Substitutions in a minibinder against TsaE

The target is the tRNA threonylcarbamoyladenosine biosynthesis protein TsaE from Archangiaceae.

Target sequence: MSTPLLSRTVLSGSPEETHRLGLLLGRLLQPGDFVGLVGDLGAGKTHLVRGVAEGAGVSRSEVASPTFAIVYPYRGRVPLYHADLYRLSDYDELYATGFMDLVGSDGAVLVEWLDRIPEAAPREFLRVTLRYSGEESRELVAEAWGSRPTELLEAWLPADR

Starting binder sequence: MSEAEREEAWKRRAVRRLMRELRRDRRLRGLDDRQIRKLAEAVANAHLLYRRVPKFSGLSRDQLMRKAYERVIEAVERKRR

Co-folded model of the target and the binder:
């Protein structure tokens, strides 16, 4: 288990603030970016995901939960490949979905439940862990591995000033 | 009929055809009908994903189906190692 190049923590006091954080991240996504979400946070993860999709330019009506499809491609400023790994047992099931063809490709990848199959992550990626810090508040711990994910994290959550 | 309903109908037909092909595939010997159906559904889902990926827009539907089929076979072979 390697140490990330950069780690930042931010508190979100509301669902609206969590959505706003997602919006800011989505505006920064570029082809080849991989963002993995970790944590069992119910609606908090949903607010972040919807924010990211909106920031990437995906129409609000297009965003869907991939409950029957493991991977759902959205059209945005760049392609956004949204995956939910909750129902998968192992890497081989993920491989069968075609997901791995999208990693490091022509769009950005956003993965929910990355901790189900940590091997899904490439060598360079951004991981966002959401934790409860109150009924409607969350602590987001963002960790970056690699040069581009570090640049992304610095732009998303700049040093406190 | 909505686009989602048309896609679902297509998928049901595709799964039936794929099960016949998968049952004949020597690389899948020993799998039961439940396992074969699960693989057929995986192939159909991967095909539908690939049709929506801009990177693959130059491939025909038959090429995408073959890609999806072999991806699923590869997954099975990896698991057997």
């Amino acid at each position: 288990m390697s140490t990330p190049l950069l780690s930042r923590t931010v508190l979100s006091g509301s669902p609206e603030e969590t959505h706003r954080l997602g919006l800011l991240l989505g505006r920064l996504l570029q082809p080849g970016d991989f963002v993995g979400l970790v944590g069992d946070l119910g609606a908090g993860k949903t607010h972040l995901v919807r924010g990211v999709a909106e920031g990437a330019g995906v129409s609000r009506s297009e965003v869907a939960s991939p409950t029957f499809a493991i991977v759902y491609p959205y059209r945005g400023r760049v392609p956004l490949y949204h995956a939910d790994l909750y129902r998968l047992s192992d890497y081989d099931e993920l491989y069968a979905t075609g997901f791995m063809d999208l990693v490091g490709s022509d769009g950005a990848v956003l993965v929910e439940w990355l901790d189900r199959i940590p091997e899904a992550a490439p060598r360079e990626f951004l991981r966002v862990t959401l934790r409860y810090s109150g009924e409607e508040s969350r602590e987001l711990v963002a960790e970056a591995w690699g040069s581009r994910p570090t640049e992304l994290l610095e732009a998303w959550l700049p040093a406190d000033r | 009929m909505s686009e989602a309903e048309r896609e679902e109908a297509w998928k049901r037909r595709a799964v039936r055809r794929l099960m016949r092909e998968l049952r004949r595939d020597r690389r899948l010997r020993g799998l039961d009908d439940r396992q074969i159906r699960k693989l057929a559904e995986a192939v159909a889902n991967a095909h539908l994903l690939y049709r929506r990926v801009p990177k693959f827009s130059g491939l025909s539907r038959d090429q995408l189906m073959r890609k999806a089929y072999e991806r699923v076979i590869e997954a099975v072979e990896r698991k057997r190692r």

Every structure and binding outcome here is a computed prediction, and nothing has been measured.

The first mutant, L39Y/A46Q, alters helix 2 of the starting binder, our current lead. Leu39 has no steady target contact, and Ala46 only grazes the target's Ala96 and Thr97. The mutant is predicted to engage the target far less strongly than the lead, and is dropped. Tyr39 finds no steady partner, while Gln46 hydrogen-bonds to the Ala96 backbone and rests against target Thr97 and Gly98. Added contacts evidently need not help, though this pair cannot show which substitution is responsible.

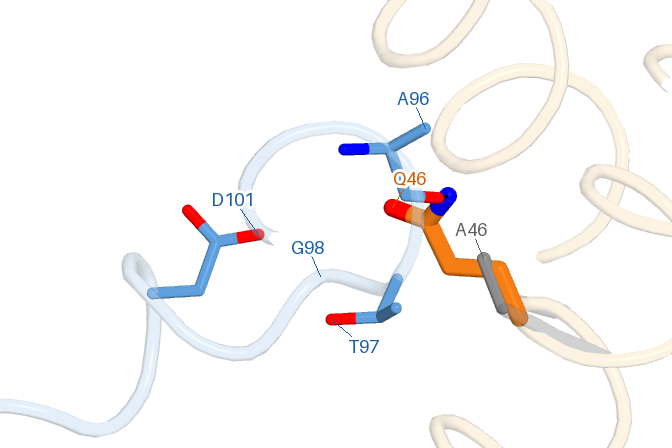
A46Q, with the old side chain gray, the new one orange, and target Ala96, Thr97, Gly98 and Asp101 blue. These views use one predicted model apiece and draw its polar contacts as dashes; only those that persist from model to model count as bonds in the text.

A42V/R78M changes two helices. In helix 2, Ala42 brushes target Ala96; in helix 3, Arg78 lies against target Tyr91 and Tyr95 and forms a salt bridge with Asp92. Predicted binding is better than the lead's, so both substitutions are carried forward. Val42 sits against Ala96 and Met78 against Tyr91, Asp92 and Tyr95, while binder Lys38 loses its salt bridge to target Glu93. Better nonpolar packing may explain the gain, but neither substitution can yet take the credit.

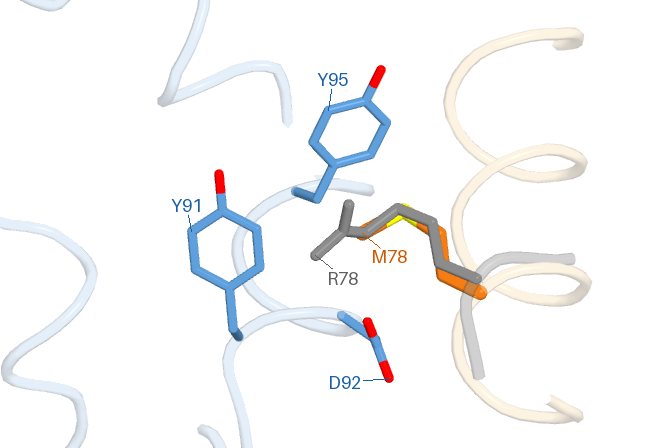
R78M beside target Tyr91, Asp92 and Tyr95.

N45R replaces a helix 2 asparagine that lightly touches target Phe68. The substitution greatly weakens predicted binding, and the lead stands. Arg45 merely skims target Phe68 and Ala69, and such sparse contacts do not explain the loss.

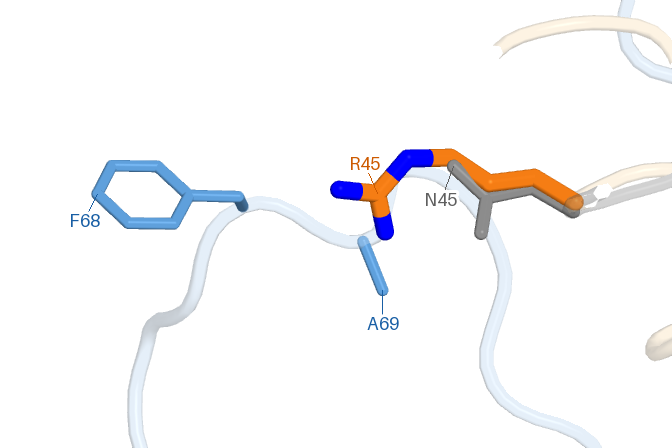
N45R near target Phe68 and Ala69.

R71L changes a helix 3 arginine that leans on target Tyr95 and forms a salt bridge with Asp101. The computed outcome is a binder likely far looser than the current lead, which is kept. The mutant cannot be placed reliably on the target, so its contacts are unknown. Leucine cannot pair with an aspartate's charge, a plausible reason for the drop.

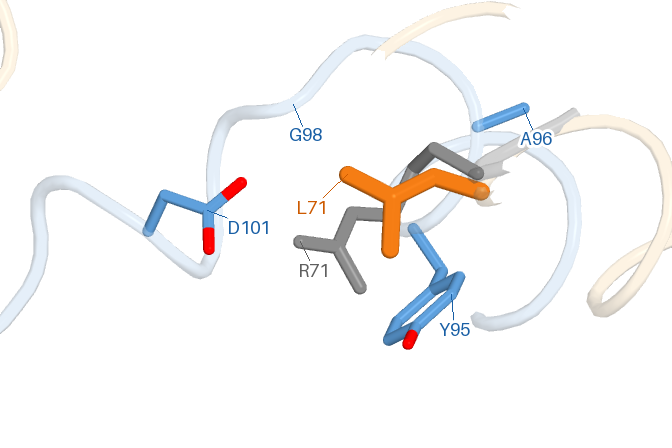
R71L laid onto the earlier design's pose, with target Tyr95, Ala96, Gly98 and Asp101.

A46Q now appears alone, replacing the helix 2 alanine that grazes target Ala96 and Thr97. Bearing this substitution, the binder is expected to bind far less strongly, so Ala46 stays. No dependable bound arrangement emerges. Glutamine alone is thus enough for a loss like that of L39Y/A46Q, perhaps because only a small side chain fits this close to the target's backbone.

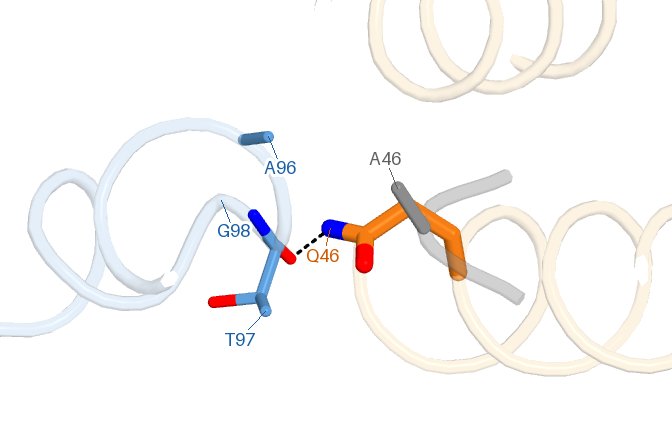
A46Q beside target Ala96, Thr97 and Gly98.

L39Y tests the other half of that pair, at a helix 2 leucine with no steady target contact. The prediction is a better binder, and it becomes the current lead. Tyr39 also lacks a steady partner, but the salt bridge from binder Lys38 to target Glu93 returns. The tyrosine may help indirectly by positioning its neighbor. A useful substitution can therefore hide behind a harmful companion.

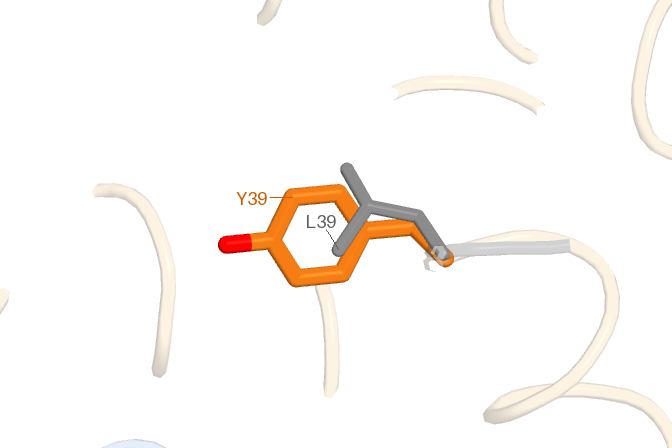
L39Y, with no target residue close enough to draw.

M78R restores the original helix 3 residue where methionine now contacts target Asp92 and Tyr95. This mutant is predicted to engage the target less strongly than the lead, so Met78 remains. Arg78 regains the Asp92 salt bridge and touches target Tyr91, but does not pack against Tyr95. The reversal isolates methionine's benefit and suggests that covering this aromatic ring is worth more than the charge pair.

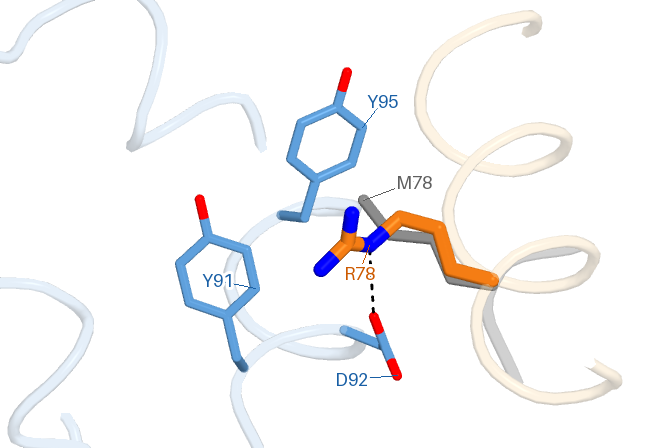
M78R beside target Tyr91, Asp92 and Tyr95.

Y50L replaces a helix 2 tyrosine that lies over target Gly98 and Asp101 and hydrogen-bonds to the latter. Modelled binding is far worse than the lead's, and the substitution is discarded. The complex is too uncertain for its contacts to be read. Leucine has neither a hydroxyl for the aspartate nor a flat ring to lay over the glycine, and either absence could matter.

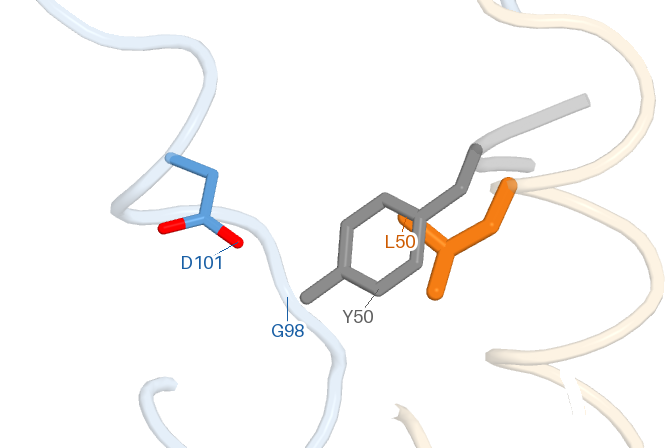
Y50L near target Gly98 and Asp101.

Y50H puts histidine in place of the same tyrosine, with its Gly98 packing and Asp101 hydrogen bond. It sharply weakens predicted binding, so Tyr50 stays. His50 keeps the hydrogen bond but loses the packing. Binder Arg71 gains contact with target Ala96, yet the binder's loop loosens: Val53 leaves target Tyr81, Pro54 leaves Pro79, and Lys55 loses its backbone hydrogen bond to Asp106. Together, the two replacements suggest that tyrosine's full ring matters, and that a hydrogen bond alone is insufficient.

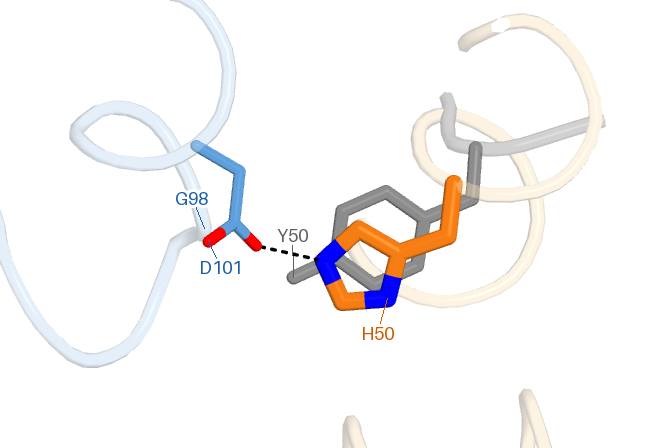
Y50H near target Gly98 and Asp101.

K55Q/R71M alters the loop and helix 3. Lys55 holds target Asp106 through packing and a backbone hydrogen bond, while Arg71 contacts target Tyr95 and pairs with Asp101. The computed result is a binder likely much looser than the lead, and neither substitution is kept. No trustworthy placement is found. Removing the Arg71 charge may be costly again, as with R71L, but the effect of K55Q cannot be separated.

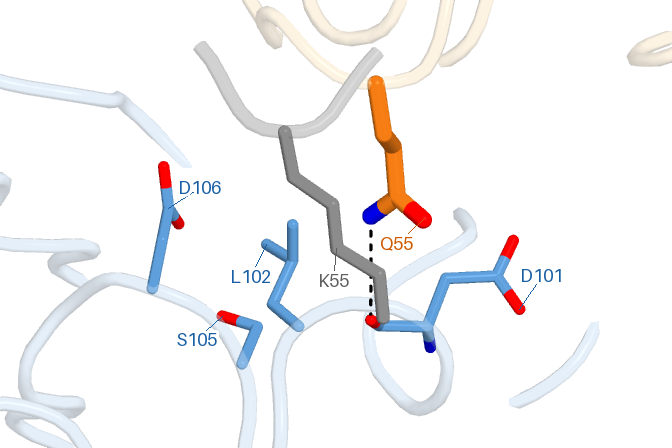
K55Q with target Asp101, Leu102, Ser105 and Asp106.

V42K changes the helix 2 valine resting on target Ala96. With this substitution, the binder is predicted to bind with about the same strength, and the lead keeps Val42. Lys42 hardly meets Ala96. The binder loses its Lys38 bridge to Glu93 and its Met78 contact with Asp92, but its Val72 now meets Ala96 and its Ala75 meets Tyr95. These shifts may roughly cancel.

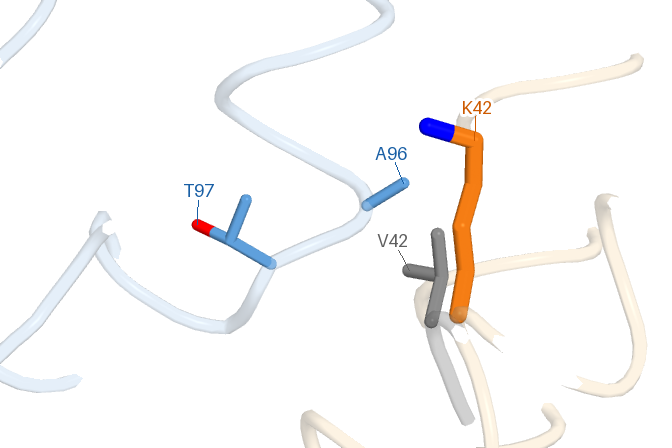
V42K beside target Ala96 and Thr97.

K38H replaces the helix 2 lysine that forms a salt bridge with target Glu93. The prediction is a better binder, which becomes the current lead. His38 hydrogen-bonds to Glu93, and binder Tyr39 now does too. Two neighboring hydrogen bond donors may hold this carboxylate better than one flexible lysine does.

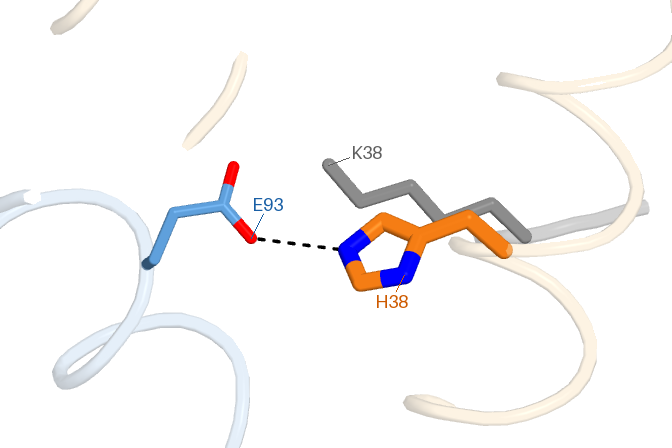
K38H beside target Glu93.

V76A shortens a helix 3 valine with no steady target contact. The mutant is modelled as engaging the target less strongly than the lead, so Val76 stays. Ala76 has no steady contact either, yet target Glu93 loses its hydrogen bonds from binder His38 and Tyr39 and its salt bridge with binder Lys79. The valine probably supports the helix arrangement that presents these three side chains.

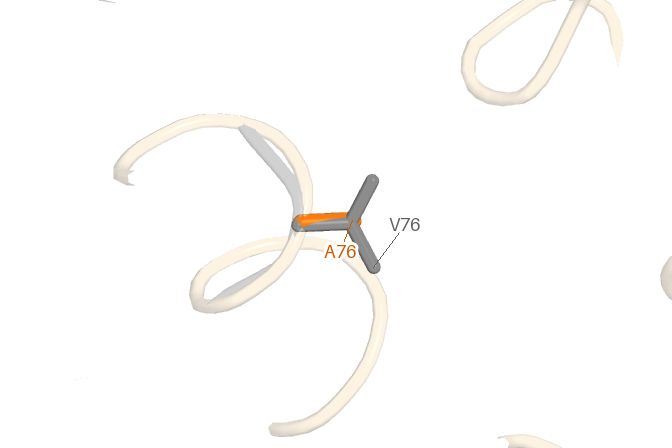
V76A, with no target residue close enough to draw.

M78K changes the helix 3 methionine lying against target Tyr91, Asp92 and Tyr95. Predicted binding is worse than the lead's, and Met78 is retained. Lys78 only brushes Asp92 and Tyr95. As with arginine, a positive side chain seems to suit this largely aromatic patch less well than methionine, despite the nearby aspartate.

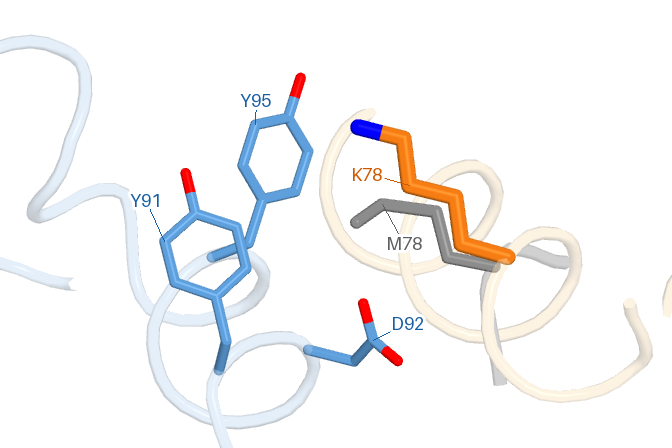
M78K beside target Tyr91, Asp92 and Tyr95.

V72W/K79T changes two helix 3 residues. Val72 grazes target Ala96, while Lys79 forms salt bridges with target Asp90 and Glu93 and lies along Asp92 and Glu93. The pair greatly weakens predicted binding and is dropped. The bound geometry is uncertain. Tryptophan may crowd the interface and threonine cannot make the salt bridges, but their effects cannot be told apart.

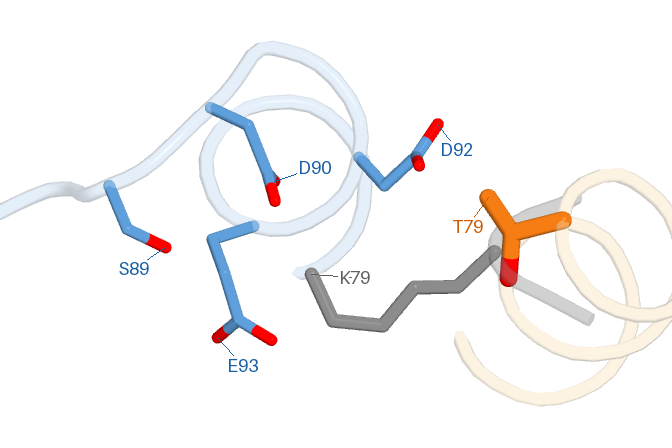
K79T laid onto the earlier design's pose, with target Ser89, Asp90, Asp92 and Glu93.

The best design overall carries K38H/L39Y/A42V/R78M and is predicted to bind far better than the starting binder, with a confidently modelled interface.

Final binder sequence: MSEAEREEAWKRRAVRRLMRELRRDRRLRGLDDRQIRHYAEVVANAHLLYRRVPKFSGLSRDQLMRKAYERVIEAVEMKRR

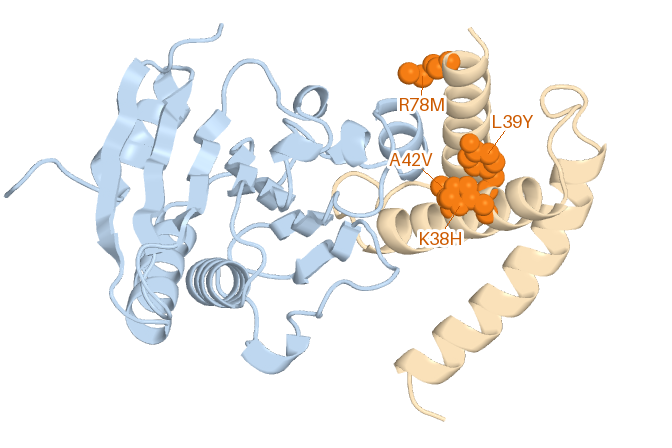
The final complex, with the target pale blue, the binder pale orange, and side chains that differ from the start as orange spheres.

The predictions favor a binder that surrounds target Asp101 with a tyrosine at position 50 and an arginine at 71, alongside Lys67 and Phe56. At target Glu93 they favor the hydrogen bond donors His38 and Tyr39, joined by the positive Lys79 and apparently supported by Val76. Over target Tyr91 and Tyr95, methionine at 78 is preferred to arginine or lysine, while position 42 accepts valine or lysine. Binder Leu49, Val53 and Pro54 cover a largely nonpolar target patch of Val71, Pro73, Pro79, Tyr81 and Leu102, although no mutant tests them.

The predictions argue against glutamine at 46, arginine at 45, leucine or histidine at 50, removing the charge at 71, and trimming Val76 to alanine. They also disfavor K55Q/R71M and V72W/K79T as pairs.